The target was a bacterial DUF488 domain-containing protein.

Target sequence: MGPIELVRAYDARGTKKTSPTFLVDRLWPRGIAKADLDCDAWIKEVAPSTELRTWFGHQADRFPEFRTRYLQELDTNRTAAQPIVEAARNGTVVLLYSAKDLEHNQAVVLREWISNQF

Starting minibinder sequence: ARRFFEKTLGLIEIAKNEFKSNLKKFKNSKSLEEKEDAIDYMEDSIDLIATHIEYLKDKIEEVKETGESVEDD

Co-folded model of the target and the binder:
Amino acid sequence: MGPIELVRAYDARGTKKTSPTFLVDRLWPRGIAKADLDCDAWIKEVAPSTELRTWFGHQADRFPEFRTRYLQELDTNRTAAQPIVEAARNGTVVLLYSAKDLEHNQAVVLREWISNQF
Amino acid sequence: ARRFFEKTLGLIEIAKNEFKSNLKKFKNSKSLEEKEDAIDYMEDSIDLIATHIEYLKDKIEEVKETGESVEDD
Repeated sequence: MGPIELVRAYDARGTKKTSPTFLVDRLWPRGIAKADLDCDAWIKEVAPSTELRTWFGHQADRFPEFRTRYLQELDTNRTAAQPIVEAARNGTVVLLYSAKDLEHNQAVVLREWISNQF
Repeated sequence: ARRFFEKTLGLIEIAKNEFKSNLKKFKNSKSLEEKEDAIDYMEDSIDLIATHIEYLKDKIEEVKETGESVEDD
């Protein structure tokens, strides 16, 4: 499989994609016009459940449990991730996300999960 | 149904507390970037609260339609 790059949507704004690119937030990033974000798909079904995201509350000390629970959600909703998994089989993939914490967010966990599919 | 209502109200409380925390950051910050970040988190909290309110409304309608007990063991 190819590399899976994590890029904040706000850093990708106004640039052209060079690899298959997917937005993996449940909600569209605030303040970014759809014309300004070059992605192949917005796959909101792959994002953490609203319940899990609300419980997490951006609190880094909750990340270990968030990771465990989100991995479980992904295992029960494999179909949602398949466009990303198939793209990753064939080369580099970019995951766009809006979280401000670069280390404690759902895209980090999703990359781990996708990597384990190979 | 009771466990669903209690859990959902608890999640609303979490989102409300995050809103209040970011309102304090907005009022106390001197950086424009930090103020904008706080506003973004506040908006996110409102969207989450609104979503959970819709879940409460949908569950109430489900209870009315199915005759499910509000008391749920």

All structures and outcomes below were computed, and none was confirmed by experiment.

The first mutant combined E18Q and Y55M. In the starting design, which served as the first parent, binder E18 on helix 1 hydrogen-bonded to target Q59, while Y55 on helix 2 only grazed target T50. The modelled interface deteriorated, and the parent was kept. The mutant had no reliable predicted placement on the target, so neither substitution could be singled out.

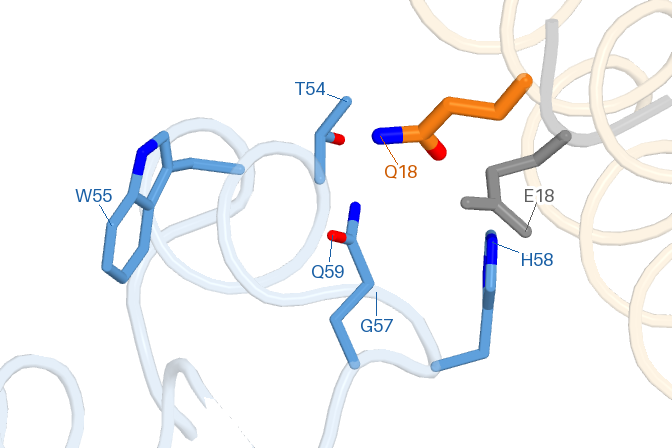
Binder E18Q near target T54, W55, G57, H58 and Q59, with the old side chain gray, the new one orange and target residues blue. In every panel, a dashed line is a polar contact in that particular model; the text counts only contacts that most of the models share.

Next, E18T was paired with E43F. Binder E18 had its hydrogen bond to target Q59, and E43 lay against target R30, making a salt bridge and a backbone hydrogen bond. The calculation favored this mutant, which became the parent. T18 brushed target G57, F43 rested on R30, and binder L48 gained contact with target R53. An aromatic ring can stack on arginine's flat guanidinium group, which may have offset the lost salt bridge, although either substitution could have supplied the gain.

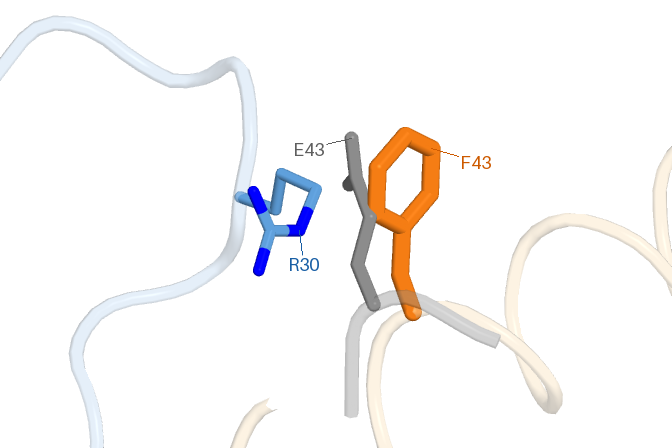
Binder E43F beside target R30.

I14M and F43I altered the binder isoleucine that sat against target T54 and the new phenylalanine on target R30. The modelled interface was essentially unchanged, and the parent stayed. M14 touched target W55 instead, I43 still met R30, and binder D47 lost contact with target L27. The mutant seemed to have traded contacts without a net benefit.

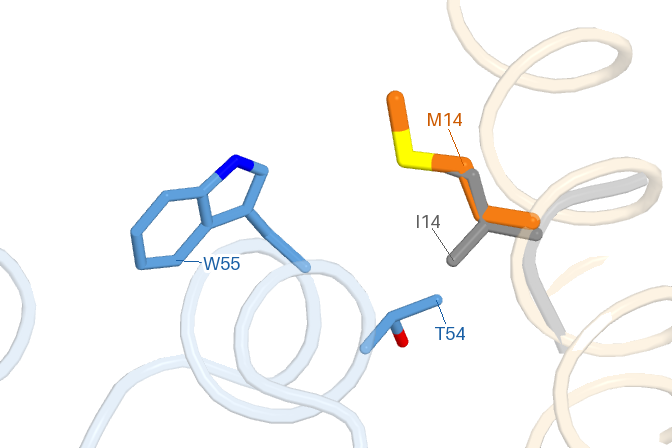
Binder I14M with target T54 and W55.

I14H alone replaced the same isoleucine next to target T54. It was strongly disfavored by the calculation, and no dependable complex emerged. Since methionine had been accommodated here, the polarity of histidine was a plausible cause: its ring nitrogens are costly to bury without hydrogen-bond partners.

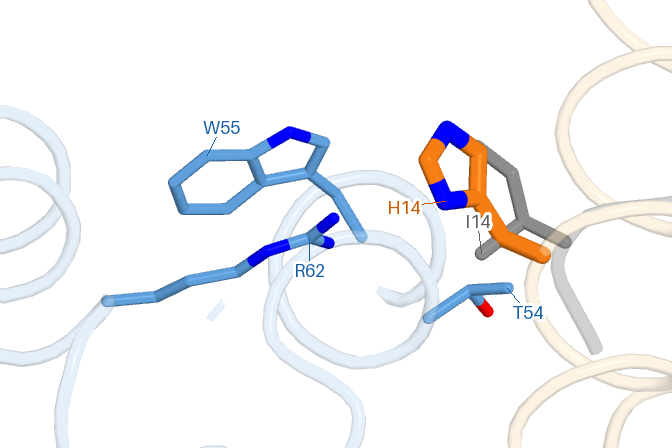
Binder I14H near target T54, W55 and R62.

L11F came together with D37R. Binder L11 lay against target E51 and T54, while D37 contacted target K100 and formed a salt bridge with it. The modelled interface deteriorated sharply, leaving the binder's position uncertain. Arginine would have put a positive charge beside the lysine, making repulsion a reasonable suspect, but this mutant alone could not separate the two substitutions.

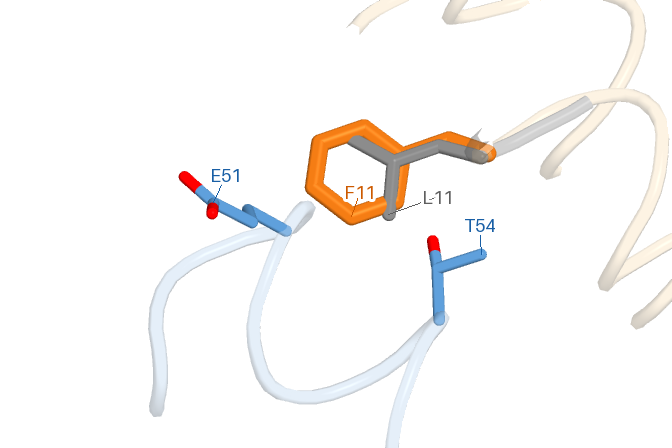
Binder L11F, laid onto the parent's pose, with target E51 and T54.

I14F and F43N returned to the binder side chains touching target T54 and R30, respectively. The calculation had no clear preference, so the parent was retained. F14 reached target W55 and R62, and N43 stayed against R30, but binder D47 and T51 lost their packing with target L27 and T50. Gains and losses may have cancelled. The tolerance of phenylalanine also suggested that bulk had not been histidine's problem at position 14.

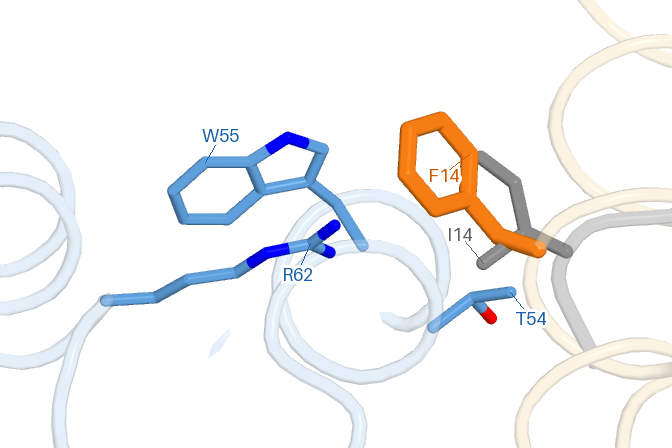
Binder I14F among target T54, W55 and R62.

In H52F, the binder histidine that hydrogen-bonded to target T54 became phenylalanine. This substitution was disfavored, and the prediction offered no trustworthy arrangement of the two chains. Phenylalanine keeps a flat ring but lacks histidine's nitrogens, so losing the bond to the threonine was the likely cost.

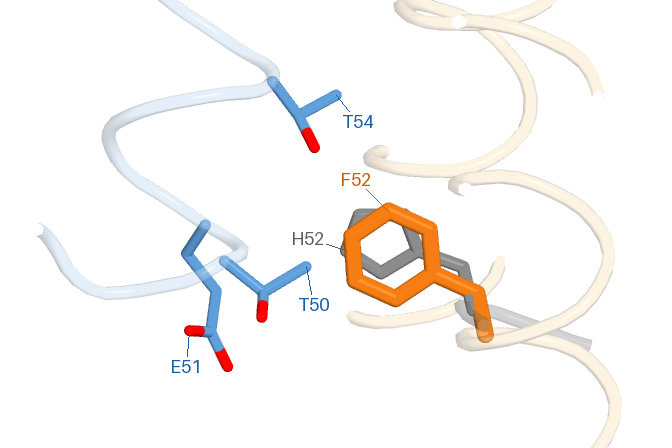
Binder H52F with target T50, E51 and T54.

A15N changed a binder alanine that made only glancing contact with target T54. A large deterioration of the modelled interface followed, with no credible pose to inspect. A residue with little contact can still matter by being small, and the larger, polar asparagine perhaps kept helix 1 from settling against the target.

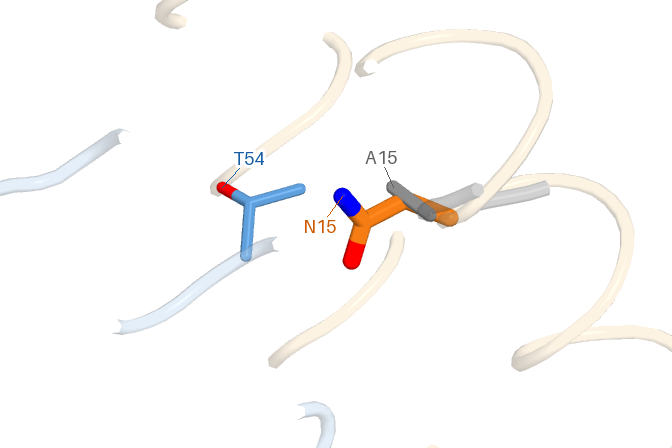
Binder A15N, superimposed on the parent's pose, beside target T54.

Y41N replaced a binder tyrosine that spanned the target loop residues H58 and K100. The calculation disfavored it. N41 still touched H58 but no longer reached K100, and the salt bridge from binder D37 to K100 also disappeared. The long aromatic side chain probably helped hold this part of the interface together in a way that asparagine could not.

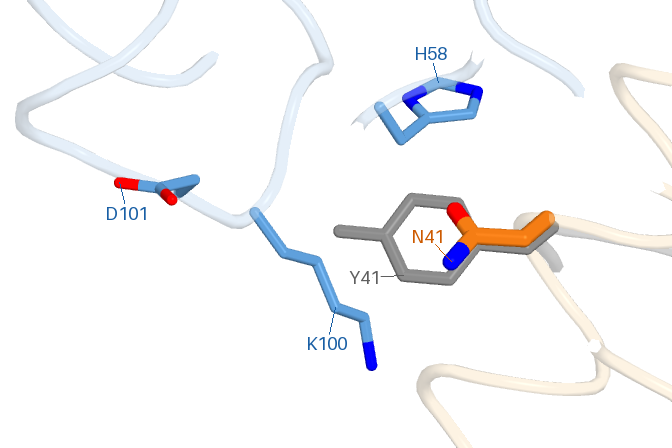
Binder Y41N near target H58, K100 and D101.

D44N and L48E were made a turn apart on helix 2. Binder D44 formed a salt bridge with target R53 and a hydrogen bond with target H58, while L48 nestled against target R53 and T54. The pair was heavily disfavored, and the binder could not be placed with confidence. Neutralizing the aspartate, introducing a charge at a packing position, or both could have been responsible.

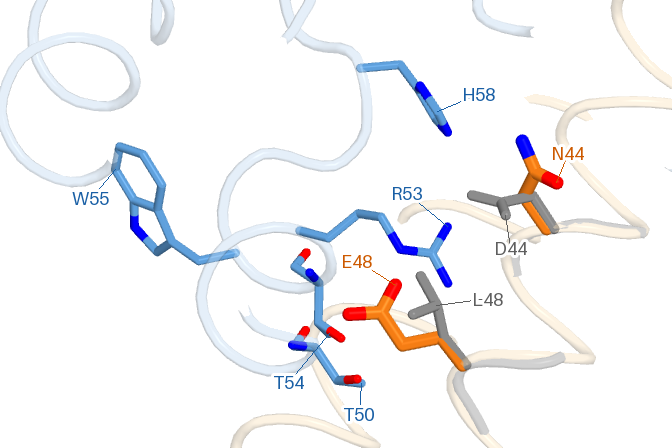
Binder L48E and D44N, laid onto the parent's pose, with target T50, R53, T54, W55 and H58.

L11F then appeared with D37A, again replacing the binder leucine on target E51 and T54 and the aspartate paired with target K100. The modelled interface improved, and both substitutions joined E18T and E43F in the parent. F11 kept the leucine's partners and A37 still touched K100, though without a salt bridge. Binder K7 also lost its salt bridge to target E51, and binder Y41 its contact with K100.

This mutant differed from the L11F and D37R mutant only at position 37, which implicated arginine in that earlier result. The larger surface of F11 may have helped here, but the contacts did not explain the gain, and neither substitution was tested alone.

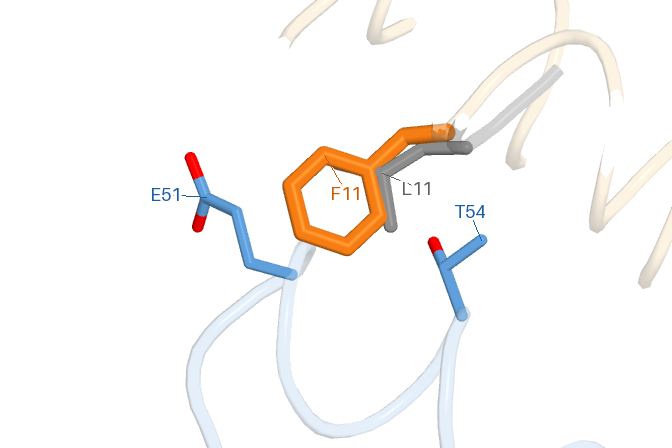
Binder L11F beside target E51 and T54.

Y55M was now made by itself. In this parent, binder Y55 both leaned on target T50 and hydrogen-bonded to it. The calculation strongly disfavored the mutant and yielded no reliable complex. Methionine has neither the ring nor the hydroxyl of tyrosine, and their loss may also have contributed to the first mutant's result.

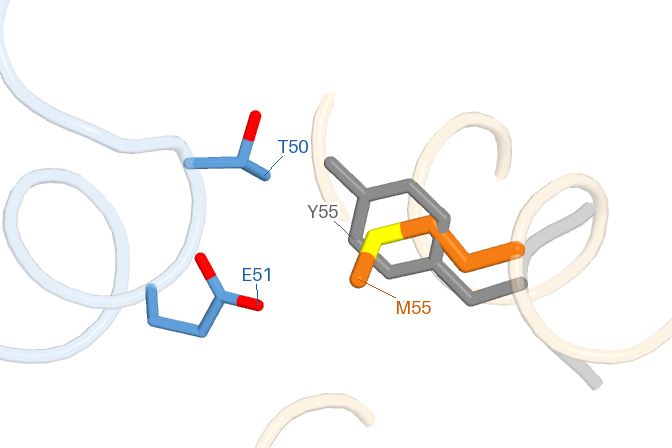
Binder Y55M near target T50 and E51.

T51E replaced a binder threonine whose only partner was target T50. The modelled interface improved greatly, and this mutant became the parent. The new binder E51 kept the packing with T50, added a hydrogen bond to it, and formed salt bridges with target R26 and R53. Glutamate apparently had both the reach and the charge to engage a positive patch that threonine had left unused.

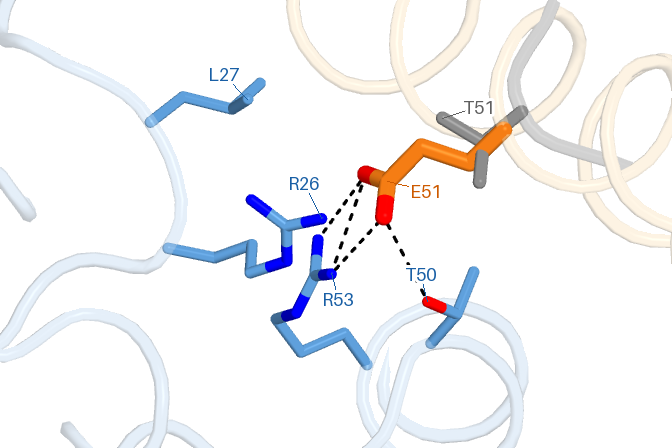
Binder T51E with target R26, L27, T50 and R53.

L48I exchanged the binder leucine against target R53 and T54 for its isomer. The modelled interface deteriorated severely, and no convincing pose remained. The two side chains share their size and hydrophobic character, so shape was the likely issue. Isoleucine branches closer to the backbone, which changes how it fits both a helix and the opposing surface.

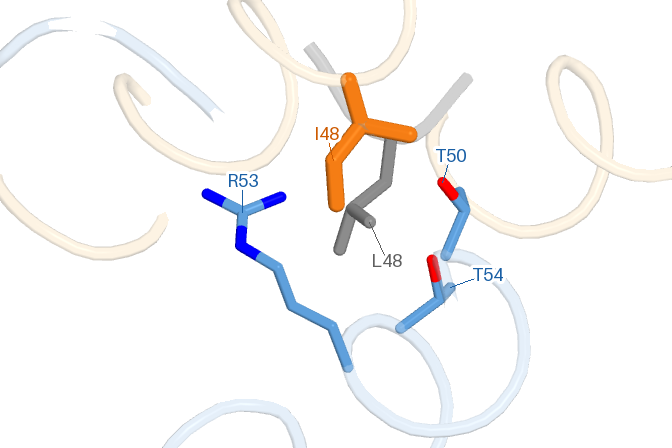
Binder L48I facing target T50, R53 and T54.

A37Y and L48S altered the binder alanine on target K100 and the same leucine on target R53 and T54. This combination was disfavored by a wide margin, with the docking left unresolved. Small, polar serine probably could not supply leucine's packing, although a bulky tyrosine beside K100 might have added to the damage.

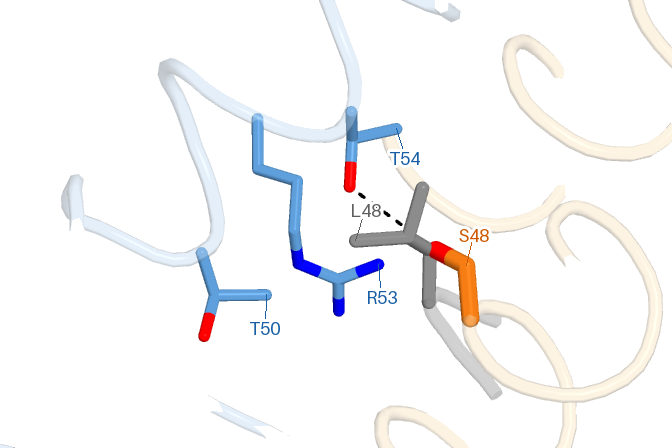
Binder L48S with target T50, R53 and T54.

D40N and D44E changed two binder aspartates. D40 lay against target K100 in a salt bridge, and D44, in this parent, hydrogen-bonded to target H58. The calculation disfavored the mutant. N40 had no consistent partner on the target, whereas E44 kept the hydrogen bond and also packed against H58. That pattern pointed toward the lost charge at position 40, without excluding a cost from the longer side chain at 44.

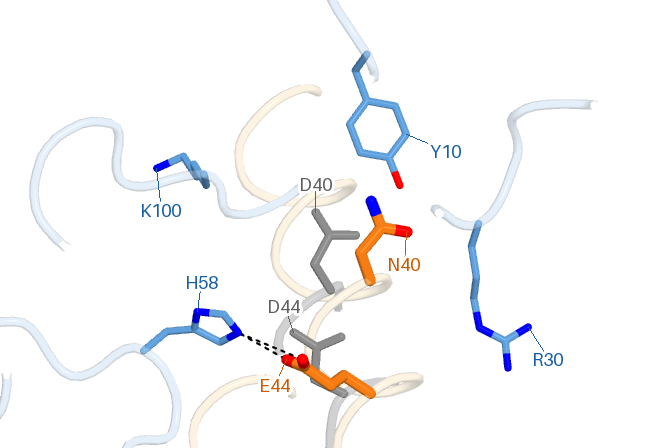
Binder D44E and D40N among target Y10, R30, H58 and K100.

F11S and L48Y replaced two binder residues that shared target T54, with F11 also touching target E51 and L48 target R53. The modelled interface deteriorated drastically, and the new contacts could not be read with confidence. Serine may have left a gap while tyrosine crowded its neighbors, but their effects could not be separated.

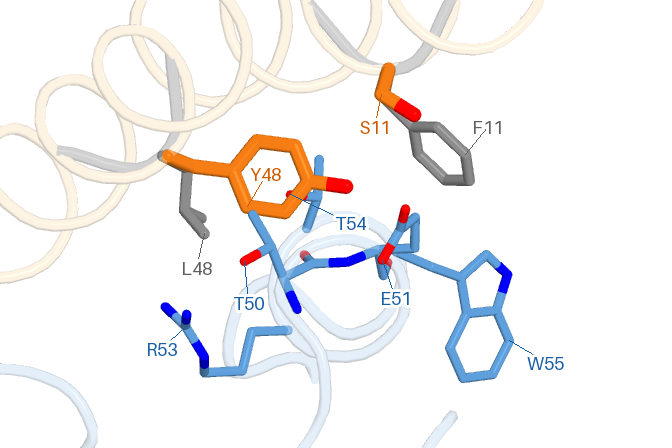
Binder L48Y and F11S, overlaid on the parent's pose, with target T50, E51, R53, T54 and W55.

The best design overall was the parent carrying L11F, E18T, D37A, E43F and T51E. The calculation favored it greatly over the start, and its interface was predicted with confidence.

Final sequence: ARRFFEKTLGFIEIAKNTFKSNLKKFKNSKSLEEKEAAIDYMFDSIDLIAEHIEYLKDKIEEVKETGESVEDD

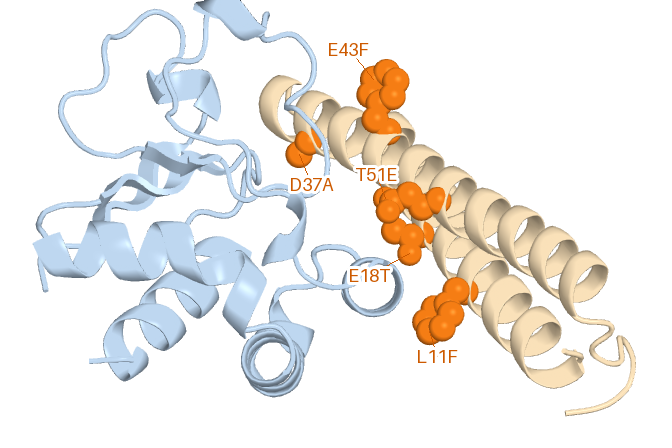
The whole final complex, with the target pale blue, the binder pale orange and side chains that differ from the start as orange spheres.

Taken together, the predictions favored a binder that placed nonpolar side chains around target T54 and acidic ones opposite the nearby arginines and lysine. Binder F11, I14 and L48 supplied the nonpolar packing. Every mutant that replaced L48 was strongly disfavored, even with isoleucine, whereas position 14 accepted methionine or phenylalanine in paired substitutions. The clearest single gain came from glutamate at binder position 51, reaching target R26 and R53, while binder D40 and D47 paired with target K100 and R30.

Around these, the predictions favored side chains that could both pack and hydrogen-bond, with binder H52 bonded to target T54 and Y55 to target T50. Binder Y41 and D44 held target H58, and position 43 on target R30 appeared permissive. The choices to avoid were histidine at 14, asparagine in place of the small A15 or the aromatic Y41, arginine at 37 beside target K100, loss of the polar rings at 52 and 55, and probably removal of the charge at 40. Not every salt bridge needed preserving, since favored mutants gave up those from binder positions 7, 37 and 43.